Design review of a minibinder against a phage tail assembly protein

The starting design is a 63-residue minibinder with three helices, directed at a phage tail assembly protein. Target and binder are modelled together, so every structure and binding outcome here is a prediction rather than a measurement.

Starting design: SDKDLIAMLIEDFPLAVKVLGSPEKAKEYLKKDESEFLNEKQKKIMEKALNILVEIVKEAESQ

Target, possibly one domain of the full protein: MNAVIDPKEFDAAQAAAAKAAAAADPYTYTHKLQKPLDYEGKHYESLTFNWGKLTGNDSIAIEAELTALNQPVIIPSMSAGYLIRMACRACTEPIGVDVIGAMSIRDYNTIRTKARNFLLRSDL

In silico complex, binder last:
Amino acid sequence: MNAVIDPKEFDAAQAAAAKAAAAADPYTYTHKLQKPLDYEGKHYESLTFNWGKLTGNDSIAIEAELTALNQPVIIPSMSAGYLIRMACRACTEPIGVDVIGAMSIRDYNTIRTKARNFLLRSDL
Amino acid sequence: SDKDLIAMLIEDFPLAVKVLGSPEKAKEYLKKDESEFLNEKQKKIMEKALNILVEIVKEAESQ
Repeated sequence: MNAVIDPKEFDAAQAAAAKAAAAADPYTYTHKLQKPLDYEGKHYESLTFNWGKLTGNDSIAIEAELTALNQPVIIPSMSAGYLIRMACRACTEPIGVDVIGAMSIRDYNTIRTKARNFLLRSDL
Repeated sequence: SDKDLIAMLIEDFPLAVKVLGSPEKAKEYLKKDESEFLNEKQKKIMEKALNILVEIVKEAESQ
């Protein structure tokens, strides 16, 4: 098998990597839905999550919301309610938990896993 | 699909047992934790799957 690397494609990848290292928030994740979703008149094919804009205020608000639902958080990384609310707050477009809940189980579980991994920093 | 749900629960259950210290506590935790994101059919599938997982762990512990 002959894999030919276009020099311009290689240079573009190097430039993208350098820009990402110098200026980018490394905690941005774009999820392409394995099963596109039509929900309440909107069509979803991908969502982008900017984990890096979350602050401690987001964590406090999420825990308060769950406490009010009588679902107090014991361990955030083991709480679907926490992880999905965290993902919604990180999403670049305004979505509620109901949008993620309407996804296929695979898409739901993938997004939840990415949120958990950011929370735990376990990708090393 | 139903298989994807069961696979997710098989991954989640051992972790919940480790954190909560018993399979019965893990079952009740996961039922409450996951129910917000599952429809009624999926909740019934979850209940059955979790009951089986509890029995598997209890049998392993009794050896």

The binder's first helix lies against target Ile105, Arg106, Tyr108, Asn109 and Arg112, and reaches Ile75 and Met78 at its far end. The second helix hydrogen-bonds to the target backbone, and the following loop sets binder Phe37 against a largely nonpolar patch. Mutations are always in the binder, and residues numbered above 63 always belong to the target.

The first variant combines p.Leu20Arg and p.Phe37Lys. Leu20 has no stable target contact, while Phe37 rests on target Ala80, Gly81, Ile84 and Tyr108. The modelled interface deteriorates sharply, and the binder cannot be placed reliably. A charge on that nonpolar patch is a likely cause, though Arg20 may contribute.

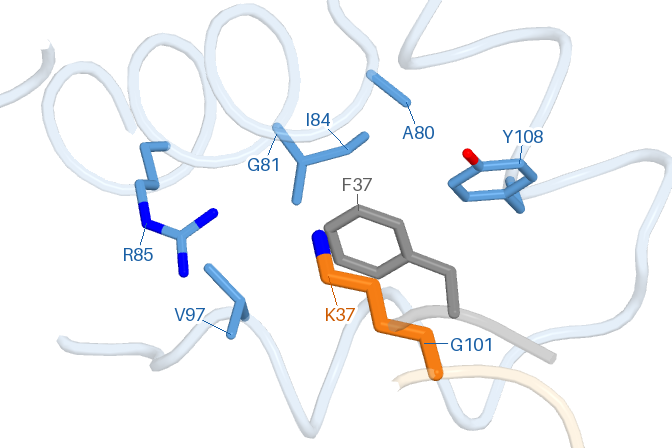
The p.Phe37Lys mutation is overlaid on the earlier pose, with the old side chain gray, the new one orange and target residues, including Ile84 and Tyr108, blue. Only one of the repeated predictions is pictured each time, with dashes for its possible hydrogen bonds; only those that persist from model to model count as bonds in the text.

In p.Met8Phe with p.Leu20Val, the methionine being replaced lies against target Tyr108, Asn109 and Arg112. The modelled interface deteriorates greatly. Phe8 trades Arg112 for Ile105, which binder Asp4 loses, and Val20 only grazes target Ile74. New polar contacts form elsewhere, but a rigid ring may fit here less well than flexible methionine.

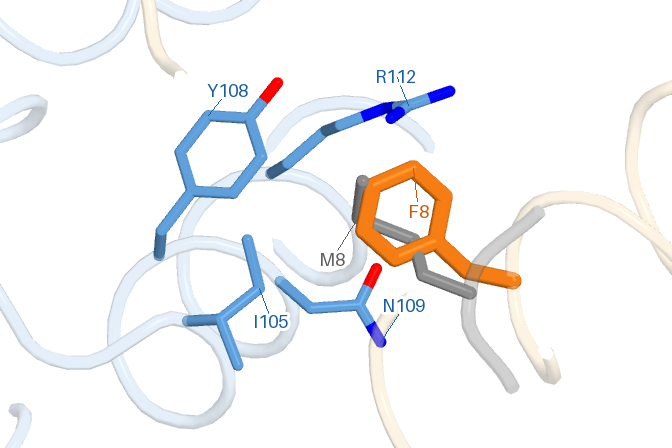
The p.Met8Phe mutation is shown with target Ile105, Tyr108, Asn109 and Arg112.

Next, p.Ala16Ser and p.Phe37Trp change an alanine that brushes target Met78 and the ring on the Ile84 patch. The result is a large deterioration in the modelled interface, with no dependable binding position. Tryptophan may be too bulky, or serine too polar beside methionine.

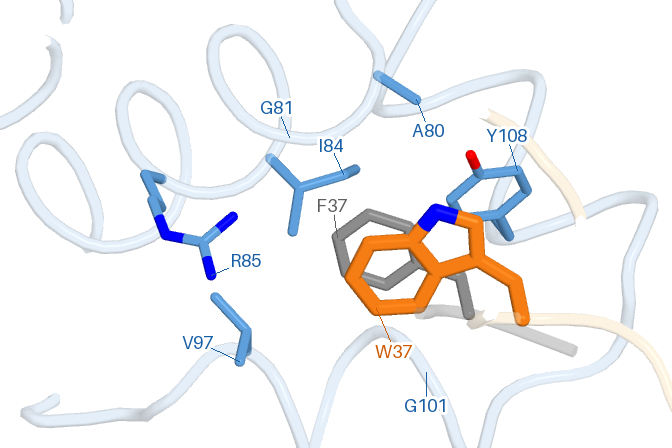
The p.Phe37Trp mutation appears among target Ala80, Gly81, Ile84 and Tyr108.

On its own, p.Glu34Asp shortens a side chain that hydrogen-bonds to target Tyr108 and forms a salt bridge with Arg112. The modelled interface deteriorates. Asp34 keeps the salt bridge but loses the hydrogen bond, suggesting that glutamate's extra methylene lets it reach both partners.

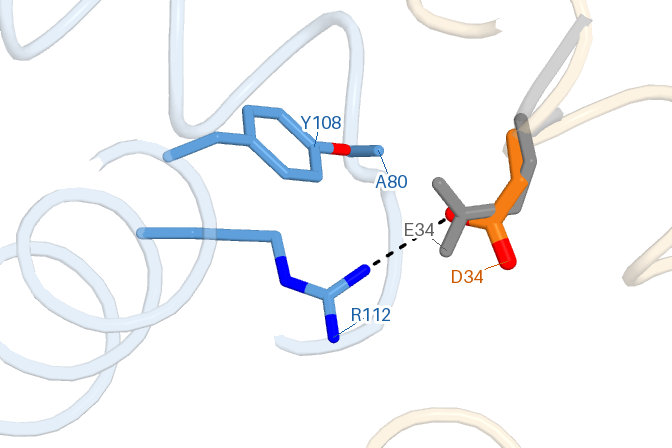
The p.Glu34Asp mutation is drawn with target Ala80, Tyr108 and Arg112.

The pair p.Leu5Gln and p.Tyr29Phe replaces a leucine resting on target Ile105 and a tyrosine hydrogen-bonded to the Met78 backbone. The modelled interface deteriorates markedly. Gln5 touches Ile105 and Arg106 and hydrogen-bonds to Asn109, while Phe29 lies against Ile74 and Met78. These and other gains may be outweighed by the missing tyrosine hydroxyl and by binder Asp4 losing its packing and its Arg106 salt bridge.

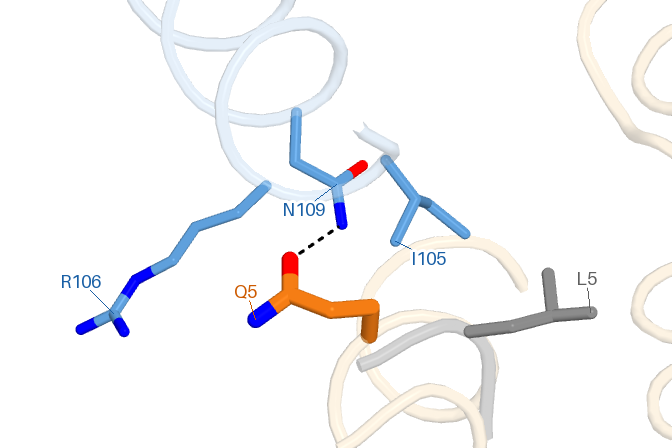
The p.Leu5Gln mutation is shown beside target Ile105, Arg106 and Asn109.

With p.Leu38Tyr and p.Gln42His, two residues that skim target Ile105 become aromatic. The modelled interface deteriorates severely, leaving the binder's placement uncertain. The rings may crowd this edge of the site.

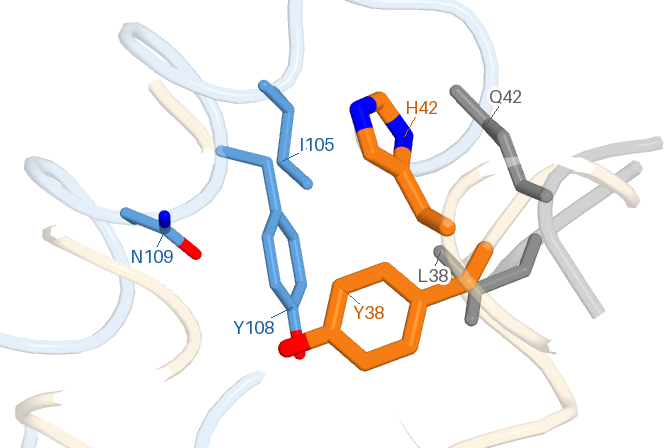
The p.Leu38Tyr and p.Gln42His mutations appear with target Ile105, Tyr108 and Asn109.

Another variant joins p.Leu20Met to p.Asp33Ile. Asp33 sits against target Ser79 and Ala80 and hydrogen-bonds to the Ala80 backbone. The modelled interface deteriorates greatly, and no trustworthy complex emerges. An isoleucine side chain cannot accept that hydrogen bond, a plausible cause, although the mutation is not tested alone.

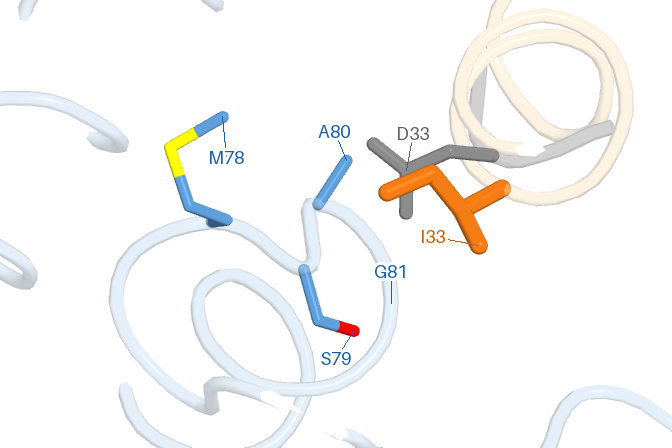
The p.Asp33Ile mutation is drawn with target Met78, Ser79, Ala80 and Gly81.

In p.Leu15Met with p.Phe37Tyr, the old residues are a leucine lightly touching target Met78 and the phenylalanine on the Ile84 patch. The modelled interface deteriorates steeply, with no reliable arrangement of the chains. Even an added hydroxyl may be unwelcome on that patch, though Met15 could share the blame.

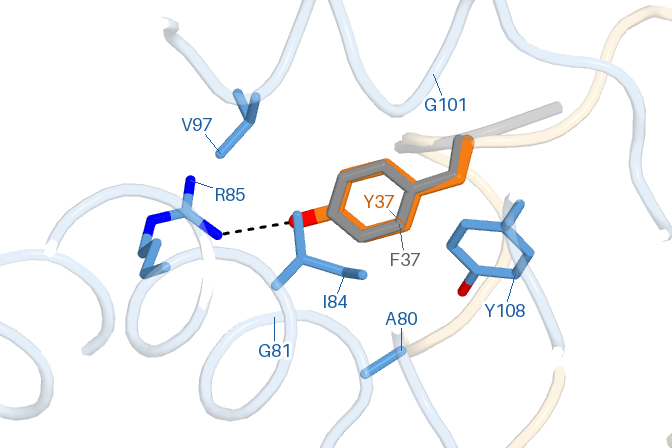
The p.Phe37Tyr mutation is shown among target Ala80, Gly81, Ile84 and Tyr108.

The mutations p.Leu20Phe and p.Lys25Ile alter two residues without lasting target contacts. The modelled interface improves, and both are carried forward in the best design so far. Neither new residue touches the target consistently, and packing is lost between binder Val19 and target Ile75 and between binder Lys32 and target Gln71. The contacts do not explain the gain.

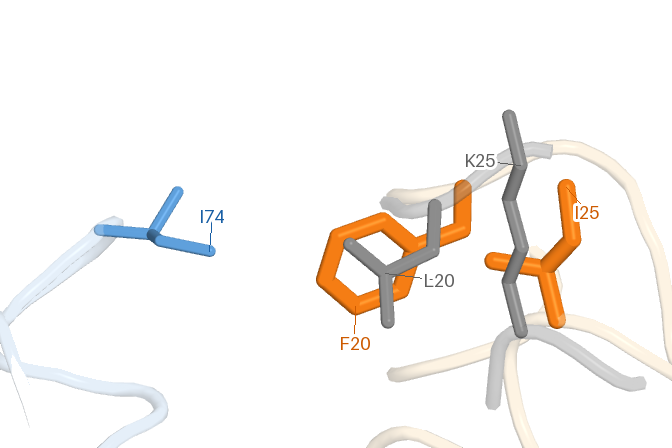
The p.Leu20Phe and p.Lys25Ile mutations appear with target Ile74.

On that background come p.Val19Ile and p.Tyr29Trp. Val19 now only grazes target Ile75, while Tyr29 both packs against Met78 and bonds to its backbone. The modelled interface deteriorates sharply. Ile19 settles against Ile75 and Met78, but Trp29 merely brushes Ile74, Met78 and Ser79. As with Phe29, the lost hydrogen bond is a reasonable suspect.

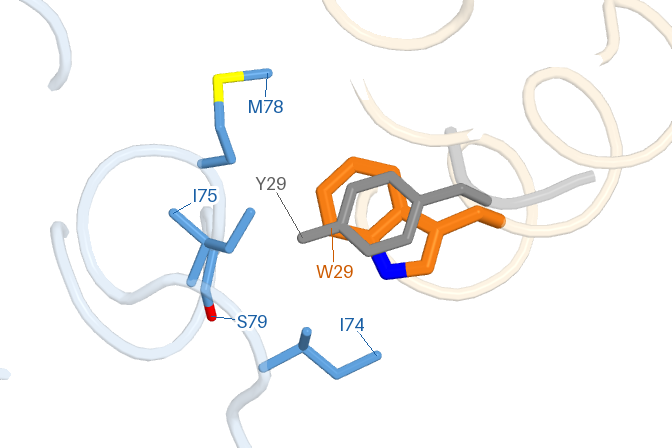
The p.Tyr29Trp mutation is drawn with target Ile74, Ile75, Met78 and Ser79.

The single mutation p.Ala16Pro replaces an alanine in marginal contact with target Met78. The modelled interface improves, so Pro16 joins the best design so far. Proline packs against Met78, binder Val19 engages target Ile75 and Met78, and binder Phe20 reaches target Ile74, although Phe37 loses a contact with target Val97. Proline often disrupts helices, but here it may add nonpolar surface and adjust the helix to fit the target's hydrophobic residues.

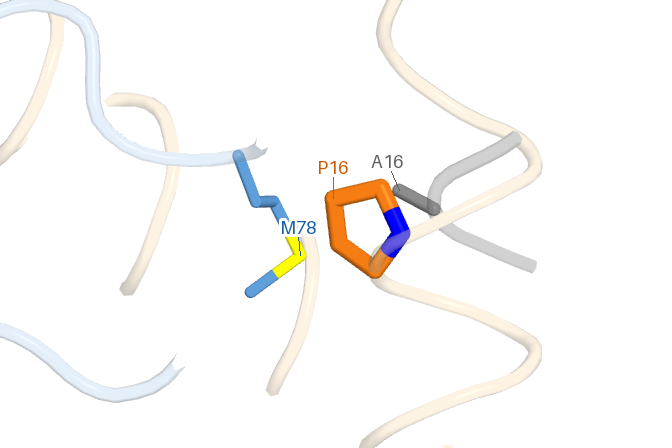
The p.Ala16Pro mutation is shown beside target Met78.

Next are p.Ala7Lys and p.Gln42Glu. Ala7 has no regular target partner, whereas Gln42 now rests on target Ile105. The modelled interface deteriorates heavily, and the binder has no well-defined position. A carboxylate beside isoleucine may be costly, but the lysine's effect cannot be separated.

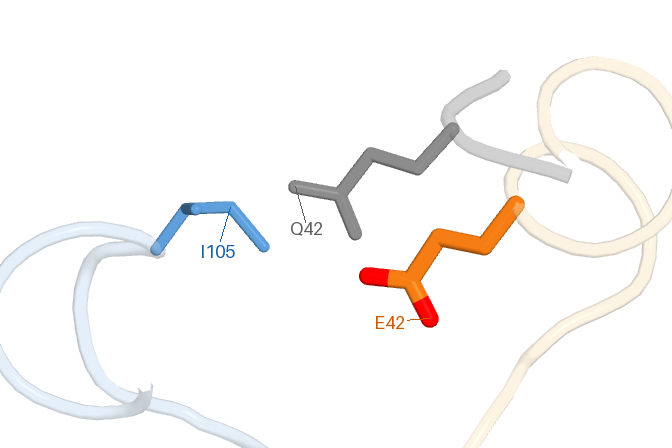
The p.Gln42Glu mutation is overlaid on the earlier pose beside target Ile105.

Combining p.Asp4Ser with p.Glu34Asp shortens an aspartate lying against target Ile105 and Arg106 and the glutamate linking Tyr108 and Arg112. A large deterioration of the modelled interface follows, without a credible placement. Asp34 was already unfavorable alone, and serine may weaken a second point of attachment.

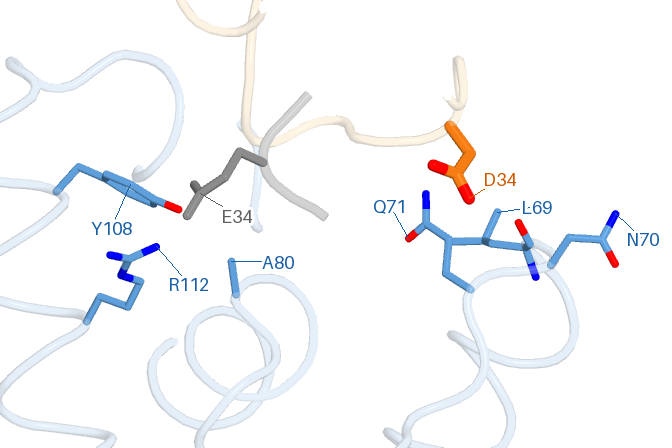
The p.Glu34Asp mutation is overlaid on the earlier pose with target Asn70, Gln71, Tyr108 and Arg112.

The pair p.Asp12Gly and p.Pro16Val replaces the aspartate salt-bridged to target Arg112 and the proline on Met78. The modelled interface deteriorates. Val16 still meets Met78, but Gly12 has no stable contact, and binder Met8, Val19 and Phe20 each lose some packing. The missing salt bridge and a looser first helix could both contribute.

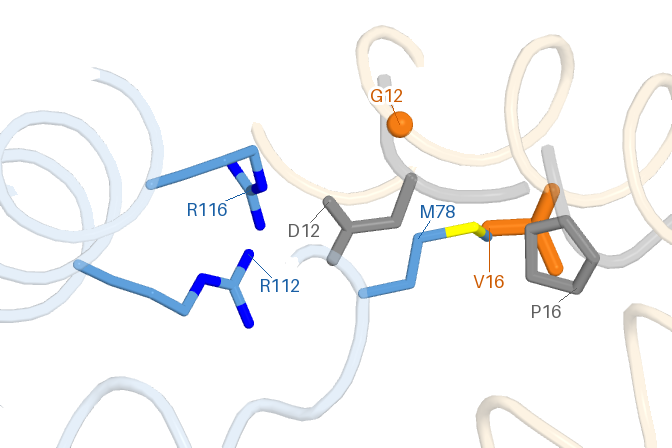
The p.Pro16Val and p.Asp12Gly mutations appear with target Met78, Arg112 and Arg116.

With p.Asp12Gln and p.Glu36Leu, the acids paired with target Arg112 and Arg85, respectively, become neutral. The modelled interface deteriorates severely, and the chains find no convincing fit. Charge pairing with these arginines probably matters, though their separate shares are unknown.

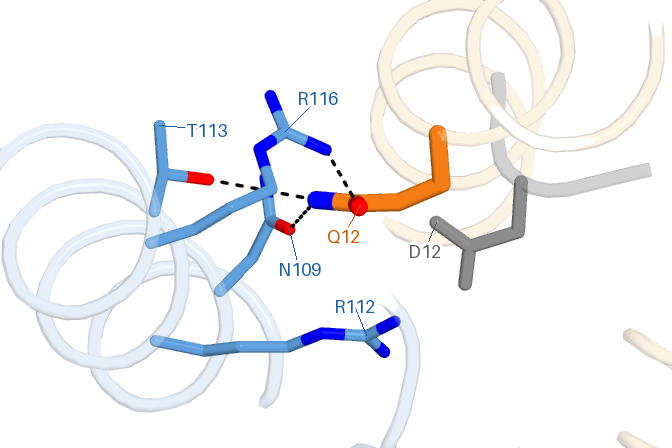
The p.Asp12Gln mutation is drawn with target Asn109, Arg112, Thr113 and Arg116.

In p.Tyr29Lys with p.Phe37Asn, polar side chains replace the rings on target Met78 and the Ile84 patch. The modelled interface deteriorates greatly, leaving the binding position unresolved. Removing both rings probably sacrifices too much nonpolar packing.

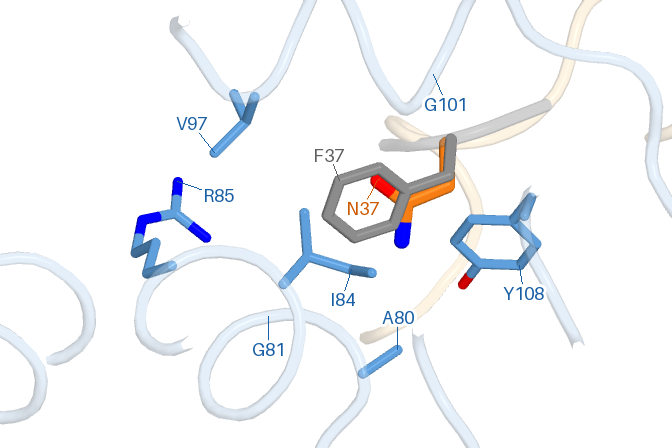
The p.Phe37Asn mutation is overlaid on the earlier pose among target Ala80, Gly81, Ile84 and Tyr108.

The mutations p.Ile10Lys and p.Glu61Gln change residues in the first and third helices that make no persistent target contact. The modelled interface improves, and both enter the best design so far. Neither new side chain engages the target, so contacts offer no explanation. An effect on the binder's own fold or surface charge is possible.

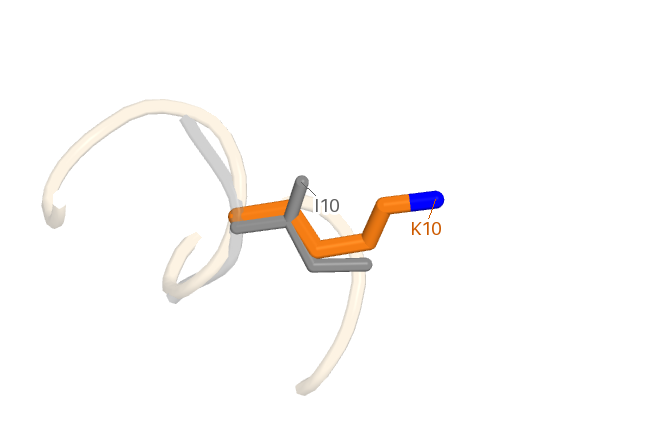
The p.Ile10Lys mutation is shown with no target residue near enough to draw.

Together, p.Phe37Glu and p.Gln42Val replace the ring on the target's Ile84 patch and the glutamine on Ile105. The modelled interface deteriorates sharply, and the binder cannot be positioned with confidence. As with lysine at position 37, the likely problem is a charge on nonpolar surface, though Val42 may add to it.

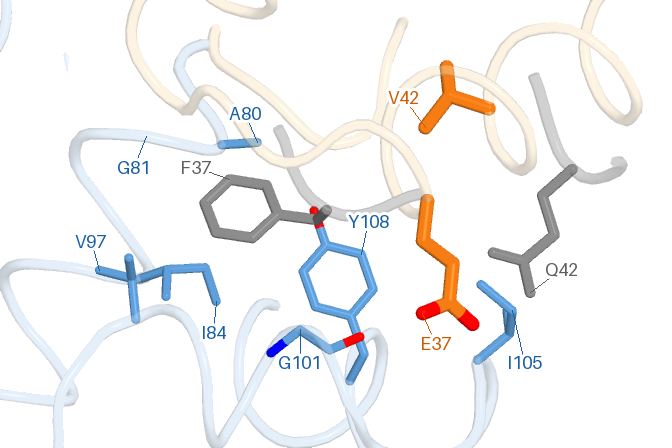
The p.Phe37Glu and p.Gln42Val mutations are overlaid on the earlier pose with target Ile84, Ile105 and Tyr108.

The best design overall carries p.Ile10Lys, p.Ala16Pro, p.Leu20Phe, p.Lys25Ile and p.Glu61Gln. Its modelled interface is greatly improved over the start and is predicted with confidence.

Final design: SDKDLIAMLKEDFPLPVKVFGSPEIAKEYLKKDESEFLNEKQKKIMEKALNILVEIVKEAQSQ

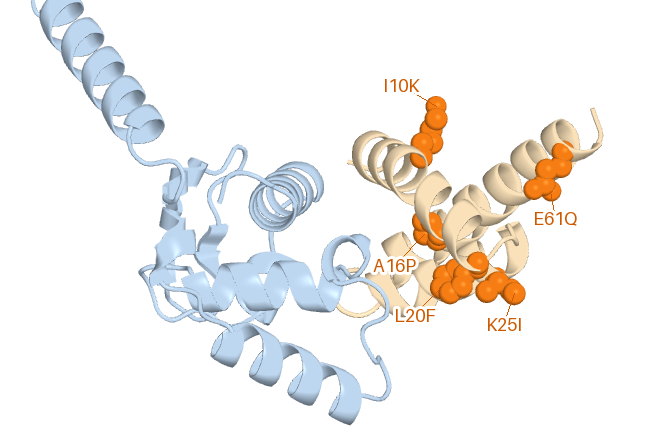
The final complex shows the target in pale blue and the binder in pale orange, with side chains that differ from the start as orange spheres.

The predictions favor a binder that covers the target's nonpolar patches and pairs acids with its arginines. Phenylalanine at binder position 37 suits target Ala80, Gly81, Ile84 and Tyr108. Binder Leu15, Pro16, Val19 and Phe20 supply hydrophobic surface around target Ile74, Ile75 and Met78, with proline the only gain isolated by a single mutation. Binder Leu5, Met8 and Gln42 offer uncharged side chains to the target helix running through Ile105 and Arg112.

The favored polar contacts are hydrogen bonds from binder Tyr29, Lys32 and Asp33 to the target backbone, and salt bridges from Asp4 to target Arg106, Asp12 and Glu34 to Arg112, and Glu36 to Arg85. Position 34 appears to need glutamate's length to reach Tyr108 too. The predictions argue against shortening it, neutralizing the interface acids or replacing Tyr29 or Phe37, even with other aromatics, although all but the first warning rest on paired mutations. The predicted gains come from positions that initially touch the target little or not at all.